# A minibinder for a Fis family transcriptional regulator

The target is a Fis family transcriptional regulator from the Burkholderia cepacia complex.

Target sequence: MDPIRARALSLEHHLALVALRTGQPSVDIIARLFNAIGAARFLHEAAHGQETPEQSRFEQAWRVLLECSNRMREGRPAAMNEADLVDLQKLVLLHDEQMATTPVHQLLAARHRLGHWLDQVAQFDWPSDDPATPIERCR

Starting binder: MRKTIREAEEEFLELTDDLADRVSRDGDDREFQRFADLARRLLRSAGMSPEETEKAGEALFYNVLRMAQRLEDERLR

Computed backbone of the complex, before any changes:
């Protein structure tokens, strides 16, 4: 990746962590971190496979961020404990290293895979009058 | 007045696209909770269970993520 763009993304990610740490979460802040962790997850998976100890850390980070979004959606406090913030920071720092050392085409492939994953999980199964006929949304 | 499932789906998709655009461009936190409340009420009025409405709320968030990712990719090209 272009070093100037990598530094700009890194700054955005670290500013998002600061916002979370100071109790100022927004859905935009959560989205930036979720997507950064997702790119990091798929880059790590491409380099090391799916069965690594780090995989559980990516999955947990996503669960924590999803929990924050759920609380925000319900109007509840979205505070995150210090251990979770430390774990998120470690993954953001891992992604900084990935962006500095990974060929651009591999980074783009990981981002494409994240987009495909998001498209799949954003689908909602609408109920119907016939339980055997699911409604499917395609984008 | 109770909505049909089809009507609720159309309105939900419109809410989702509108929210994703607003959050991705403006970062407005109050819009997320407001749209989530509207979506919840819309789906409940069509007779959907609380569990189904919560799953739709998660889908709403994932659409925000997808829009944010698309806009970021456009900036990186």
């Amino acid at each position: 990746m272009d070093p100037i763009r990598a530094r700009a993304l890194s700054l955005e990610h670290h500013l998002a962590l600061v916002a979370l740490r100071t109790g100022q979460p927004s859905v935009d802040i959560i989205a930036r971190l979720f997507n950064a962790i997702g790119a990091a997850r798929f880059l790590h998976e491409a380099a090391h496979g799916q069965e690594t100890p780090e995989q559980s850390r990516f999955e947990q980070a996503w669960r924590v961020l999803l929990e924050c979004s759920n609380r925000m959606r319900e109007g509840r406090p979205a505070a995150m404990n210090e251990a979770d913030l430390v774990d998120l920071q470690k993954l953001v720092l891992l992604h900084d290293e990935q962006m500095a050392t990974t060929p651009v085409h591999q980074l783009l492939a990981a981002r494409h895979r994240l987009g495909h994953w998001l498209d799949q999980v954003a689908q909602f199964d609408w109920p119907s009058d016939d339980p055997a006929t699911p409604i499917e949304r395609c984008r | 007045m109770r909505k049909t499932i089809r009507e609720a789906e159309e309105e939900f998709l419109e809410l989702t696209d509108d929210l994703a655009d607003r959050v991705s461009r403006d970062g407005d936190d109050r819009e997320f909770q407001r749209f989530a409340d509207l979506a919840r009420r819309l789906l409940r009025s069509a007779g959907m269970s609380p569990e189904e409405t919560e799953k739709a709320g998660e889908a709403l968030f994932y659409n925000v993520l997808r829009m944010a990712q698309r806009l970021e990719d456009e900036r990186l090209r």

Nothing here was measured: every structure and every effect on binding comes from a prediction model.

## Helix 2 and the end of helix 3

The first design is F32E. F32, on the binder's second helix, rests against target V27, M72 and R73. When the edit is modeled, the complex is strongly destabilized. The glutamate finds no lasting partner and the binder shifts, its first helix losing hold of target W126. The ring probably anchors this patch through nonpolar packing that a carboxylate cannot supply, even with an arginine nearby.

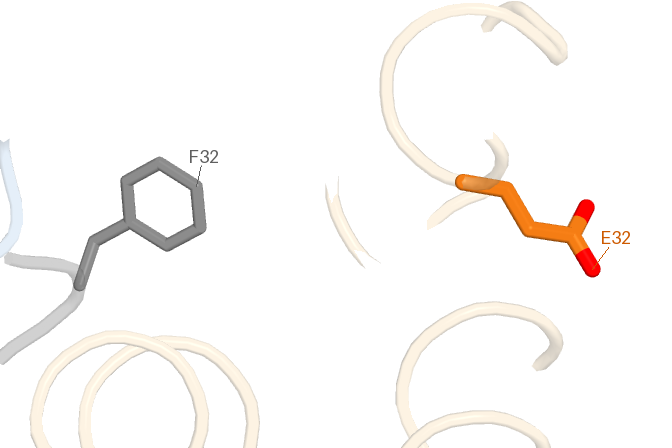
F32E, with the old binder overlaid on the new pose and no target residue near enough to draw; in the close-ups, old side chains are gray, new ones orange and target residues blue. Throughout, dashed lines are the polar contacts of just the one model drawn; a bond that most other predictions lack is treated as absent in the text.

Next comes V23I/R66L. V23, on helix 1, touches target V27, while R66, on helix 3, lies along target G115, L118 and D119 and forms a salt bridge with the aspartate. With these edits, recognition of the target is predicted to deteriorate badly. The model cannot place the binder with confidence, so there are no contacts to tell us which edit matters.

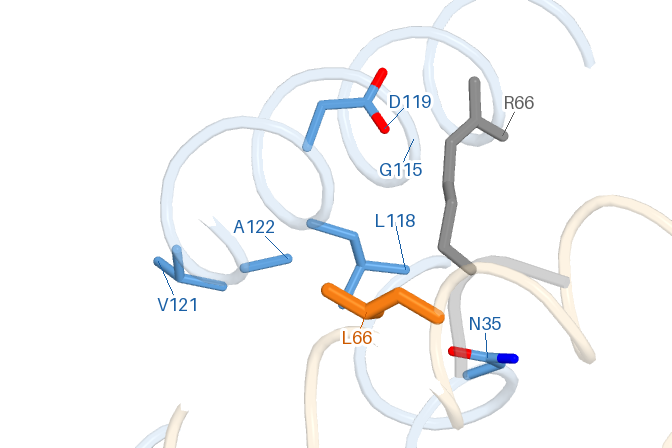
R66L, overlaid on the parent's pose, near target G115, L118 and D119.

A36F/L76F replaces an alanine against target R73 and a leucine against target R5, L9 and R111. Computed binding comes out weaker than for the parent sequence. F36 still meets only R73, and F76 keeps R5 and L9 and hydrogen-bonds to R5 through the backbone, but leaves R111. Binder R70 also loses its salt bridge to target D119. The extra bulk may disturb the fit, though I cannot say which ring is responsible.

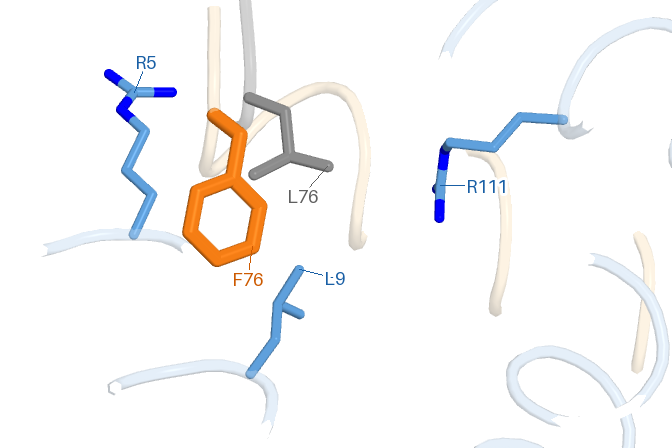
L76F with target R5, L9 and R111.

D73E lengthens an acid near the end of helix 3 that pairs with target R111. Predicted affinity goes up, and this design becomes the parent sequence. Curiously, E73 only grazes target L108, R111 and H112. Binder Q69, however, gains a hydrogen bond to R111 and packs against it and target L118. The benefit may be indirect, or may reflect glutamate's greater preference for a helix.

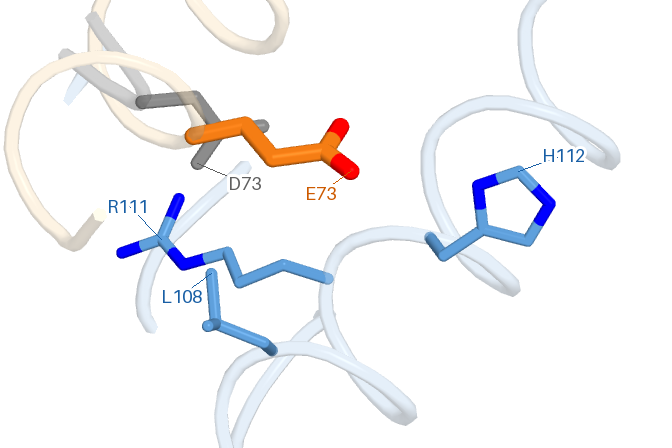
D73E with target L108, R111 and H112.

In F61D/R75N, the phenylalanine sits among target V27, I30, L66 and S69, and the arginine lies near a like charge, target R32. The model suggests a much looser binder than the parent, with no reliable docking. Putting a charge in that largely hydrophobic pocket is the obvious suspect, but the two edits are not separated.

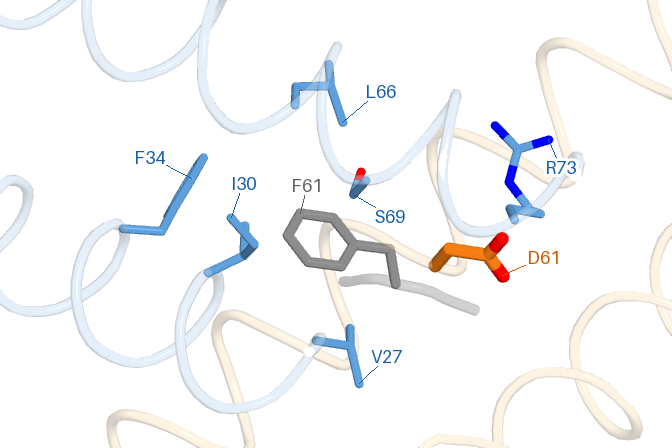
F61D, overlaid on the parent's pose, among target V27, I30, F34, L66 and S69.

L43I/R75Y changes the same arginine, along with a helix 2 leucine that leans on target W126. Expected affinity falls sharply, and again no convincing pose emerges. Isoleucine's branching may fit poorly here. Both designs that remove R75 fare badly, so it may also matter more than its contacts suggest.

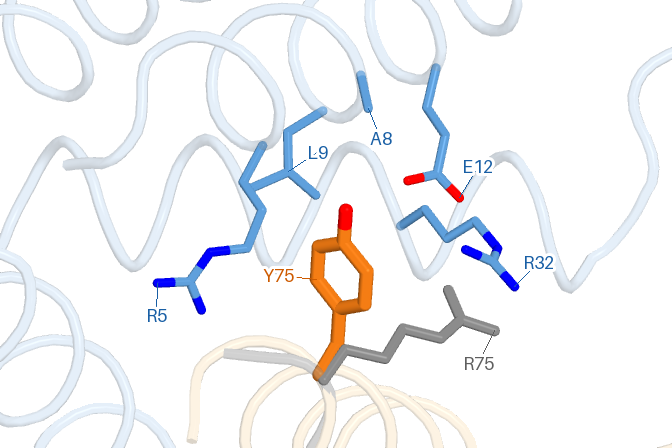
R75Y near target R5, L9, E12 and R32.

## The F124–W126 loop and the middle of helix 3

E9K/A59V alters a helix 1 glutamate lying on target W126 and a helix 3 alanine that just reaches target A122. The modeled complex is stabilized, and both edits pass into the parent sequence. K9 stays on W126, while V59 packs against target A122 and F124. Valine plausibly fills spare room, and lysine may suit the tryptophan ring and the acidic residues beyond it, but the gain belongs to the pair.

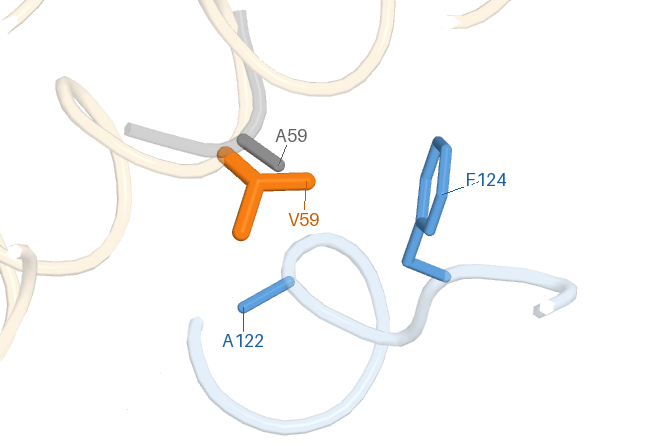
A59V with target A122 and F124.

A56G/L65V trims two helix 3 residues. A56 touches target F124, and L65 contacts target A31, F34 and L118, with a backbone hydrogen bond to N35. Recognition is predicted to improve, and this is the new parent sequence. V65 keeps all of leucine's partners. G56 hardly meets F124, but binder L43 now reaches that ring, and binder A8 reaches target W126. Smaller side chains may let the surfaces settle together, though neither edit is tested alone.

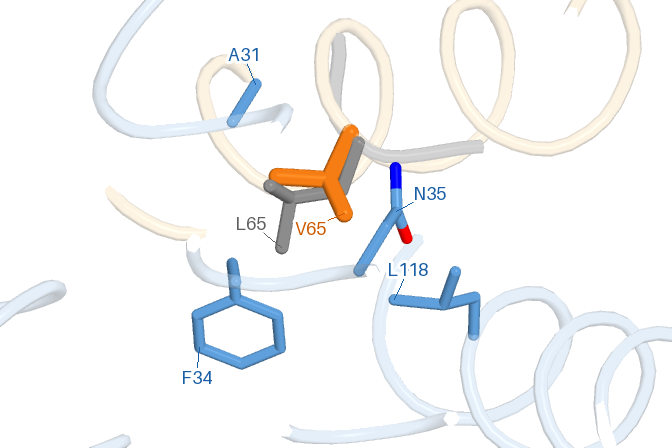
L65V with target A31, F34, N35 and L118.

Q69F replaces a glutamine that lies against target N35, L114 and L118 and hydrogen-bonds to the backbone of R111. Computed binding comes out about equal to the parent's, and the edit is not kept. The ring retains those three neighbors and packs on target R111 and G115 as well. Added packing perhaps offsets the lost hydrogen bond.

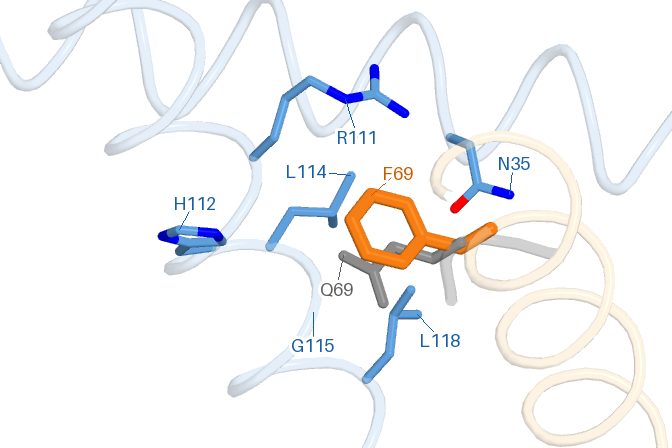
Q69F with target N35, R111, L114, G115 and L118.

A36V/G57L enlarges two residues facing target R73: the alanine packs against it, and the glycine makes a backbone hydrogen bond to it. Predicted affinity drops steeply. Both new side chains touch R73, but that hydrogen bond is gone, as are the contacts of binder L43 with target F124 and binder M48 with target W126. I suspect crowding, which would also fit the earlier design containing A36F.

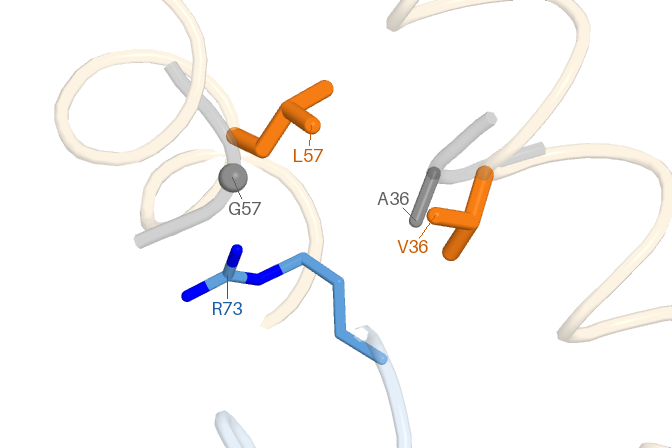
A36V/G57L around target R73.

K9R/K55R exchanges two lysines, the first on target W126 and the second just brushing target F124. The modeled binder is on par with the parent sequence, which stays in place. R9 still lies on W126, and R55 packs against F124 and hydrogen-bonds to the backbone of target V121. Binder R66 and Q69 lose some contacts meanwhile, so gains and losses may cancel.

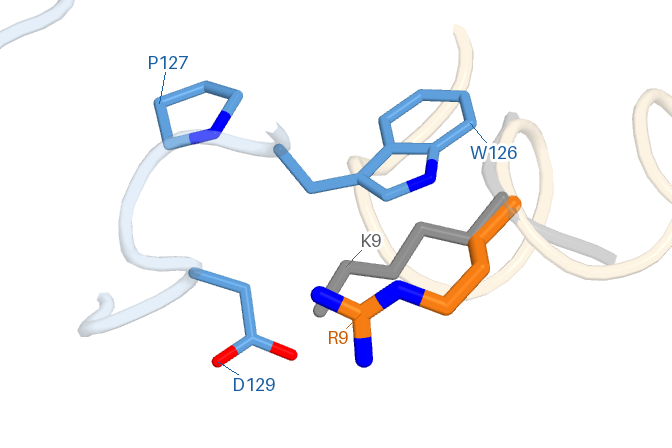
K9R near target W126, P127 and D129.

## Helix 3 and its flanking contacts

Y62F/R66D edits a tyrosine set among target F34, W117, V121 and A122, and the arginine that meets target G115, L118 and D119. Expected affinity is far lower, and the binder has no dependable pose. Aspartate would put a negative charge beside D119 and offer little surface to L118, making it the likelier cause.

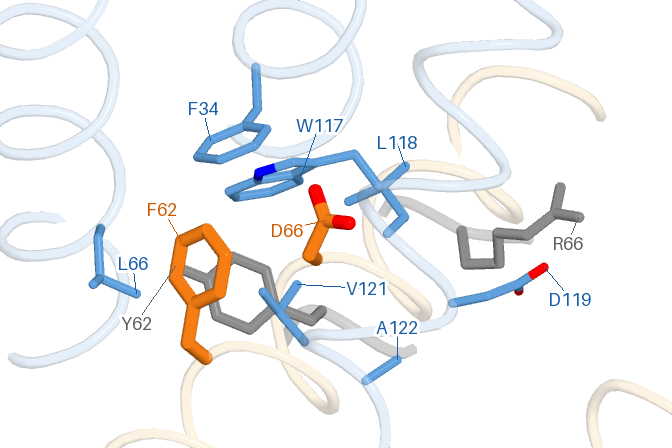
Y62F/R66D, overlaid on the parent's pose, near target F34, W117, L118, D119 and V121.

In F12V/E72Q, the helix 1 phenylalanine spans target F124 and W126, and the glutamate forms a salt bridge with target R111 while sitting near target E12. The modeled complex is greatly destabilized. V12 reaches only F124, other helix 1 contacts rearrange, and Q72 touches target L9 with no salt bridge. Losing either the aromatic packing or the ion pair could account for this.

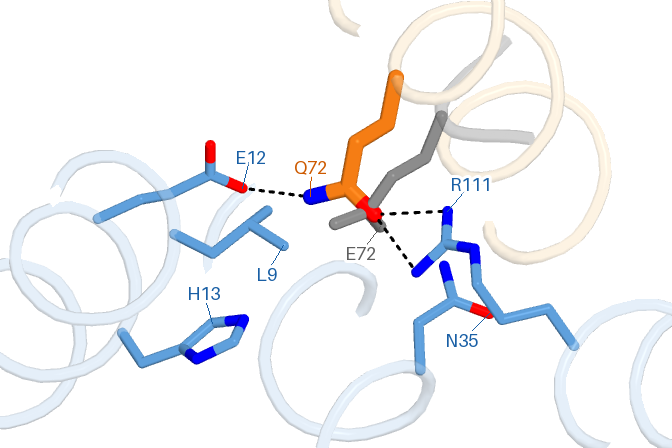
E72Q near target L9, E12 and R111.

V64W changes a helix 3 valine that makes only a glancing contact with target A31. Recognition is predicted to deteriorate severely, and the model settles on no trustworthy arrangement. A light contact evidently need not mean free space: the indole is probably too large to fit here.

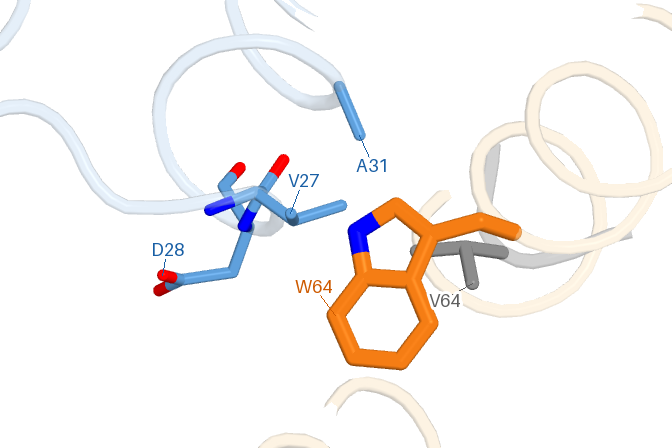
V64W near target V27, D28 and A31.

R6S/R66L pairs a helix 1 arginine that scarcely reaches target D129 with the arginine over target G115, L118 and D119. Computed binding comes out about the same as for the parent sequence, and neither edit is carried forward. S6 makes no steady contact, while L66 still packs against L118 and D119. The salt bridge thus looks dispensable here. The earlier V23I/R66L result may owe more to V23I, or to its different parent.

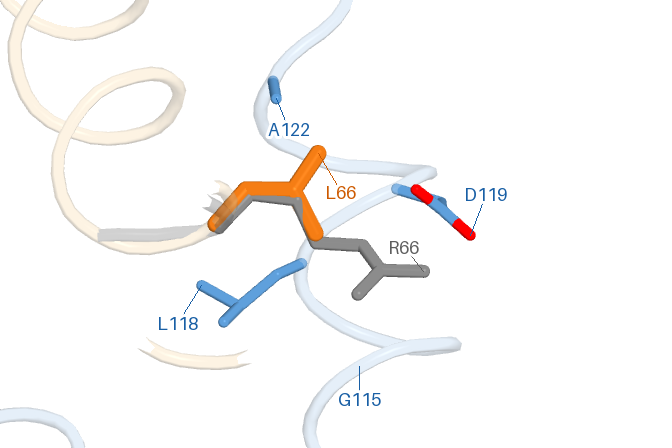
R66L with target G115, L118, D119 and A122.

F32R returns to the ring on target V27, M72 and R73. Predicted affinity goes far down. The arginine holds no consistent contact, and the binder docks differently. With both charges faring so poorly at this position, the loss of hydrophobic packing is the simplest explanation.

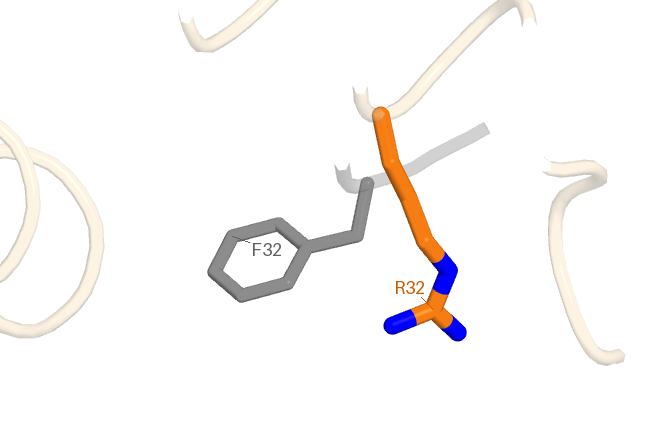
F32R, with the old binder overlaid on the new pose and no target residue near enough to draw.

E52P affects a glutamate near the start of helix 3 that only skims target F124. The model points to a much looser binder. The pose shifts, P52 ends up grazing target R73, and helix 1 loses contacts with target V27, W126 and P127. Proline may distort the local backbone, since the glutamate's own contact seems too slight to explain the change.

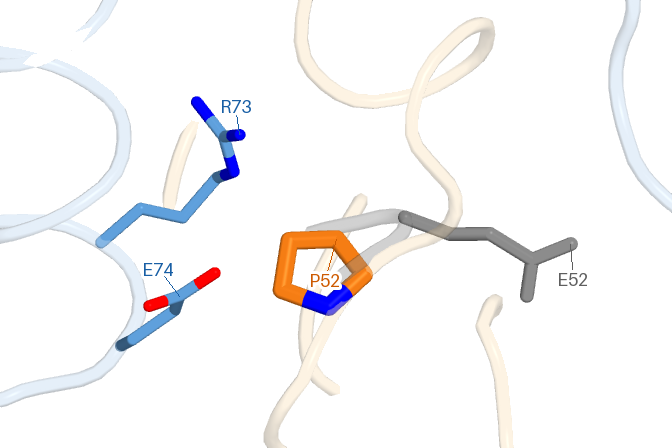
E52P, with the old binder overlaid on the new pose, near target R73 and E74.

M48L/Y62F changes a loop methionine lying across target F124, W126 and P127, and the tyrosine among target F34, W117, V121 and A122. Expected affinity is essentially unchanged, so the parent sequence stands. L48 gives up W126, while F62 keeps all the tyrosine's partners and adds target L66. The hydroxyl appears unnecessary, which strengthens the case against aspartate in Y62F/R66D.

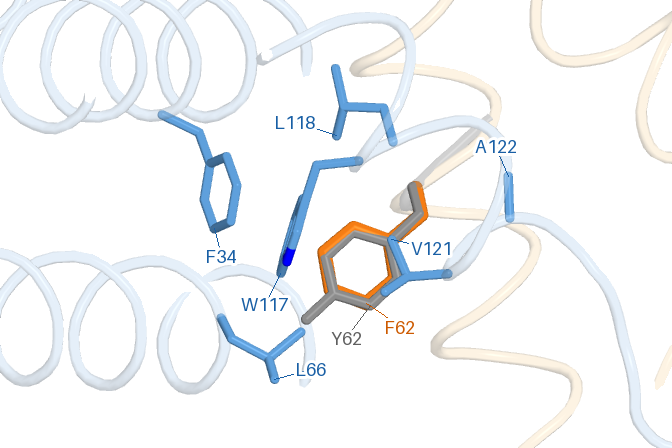
Y62F with target F34, L66, W117, V121 and A122.

R66Q replaces the arginine that packs on target L118, hydrogen-bonds to the backbone of G115 and pairs with D119. The modeled complex is heavily destabilized and has no well-defined pose. Lost charge alone is an unlikely explanation, because leucine is tolerated alongside R6S. Glutamine may provide neither arginine's ion pair nor leucine's nonpolar surface.

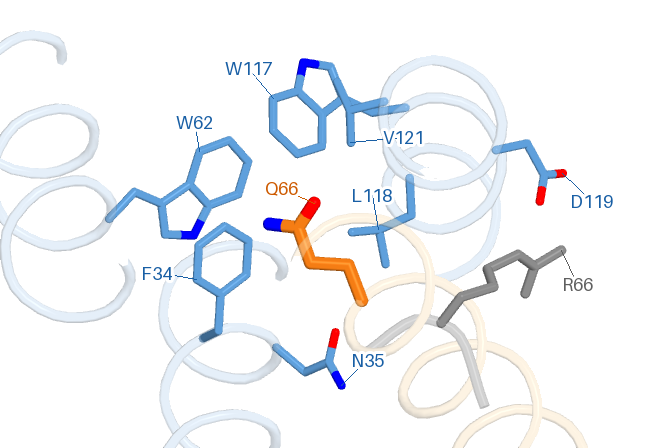
R66Q, overlaid on the parent's pose, near target W117, L118, D119 and V121.

## The whole interface

The best design is the one made by A56G/L65V, which carries E9K/A56G/A59V/L65V/D73E relative to the start. It is predicted to bind far better than the starting binder, and its interface is modeled with confidence.

Final binder: MRKTIREAKEEFLELTDDLADRVSRDGDDREFQRFADLARRLLRSAGMSPEETEKGGEVLFYNVVRMAQRLEEERLR

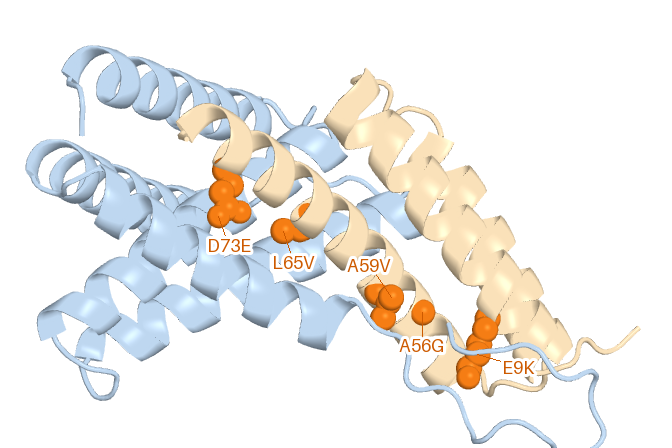
The final complex, with the target pale blue, the binder pale orange and side chains that differ from the start as orange spheres.

The predictions favor a largely hydrophobic helix 3 face: binder F61 against target V27, I30, F34 and L66, an aromatic residue at binder 62 against target W117 and V121, and valine at binder 65 against target A31, F34 and L118. To one side, binder F32 covers target V27, M72 and R73. To the other, binder F12, L43, M48 and V59 gather around the target's F124–W126 loop. Much of this rests on paired edits and contacts, with F32 the most directly tested.

Toward the end of helix 3, the model favors arginine at binder 66, with leucine tolerated in one setting, and glutamate over aspartate at 73. Position 69 accepts glutamine or phenylalanine. Binder E72 and R75 pair with target R111 and E12 in the final model and are safest left alone.

The predictions argue against a charge at binder 32, glutamine at 66, proline at 52 and tryptophan at 64. Less directly, they discourage an acid at 61 or 66 and extra bulk at 36 and 57, where small residues face target R73.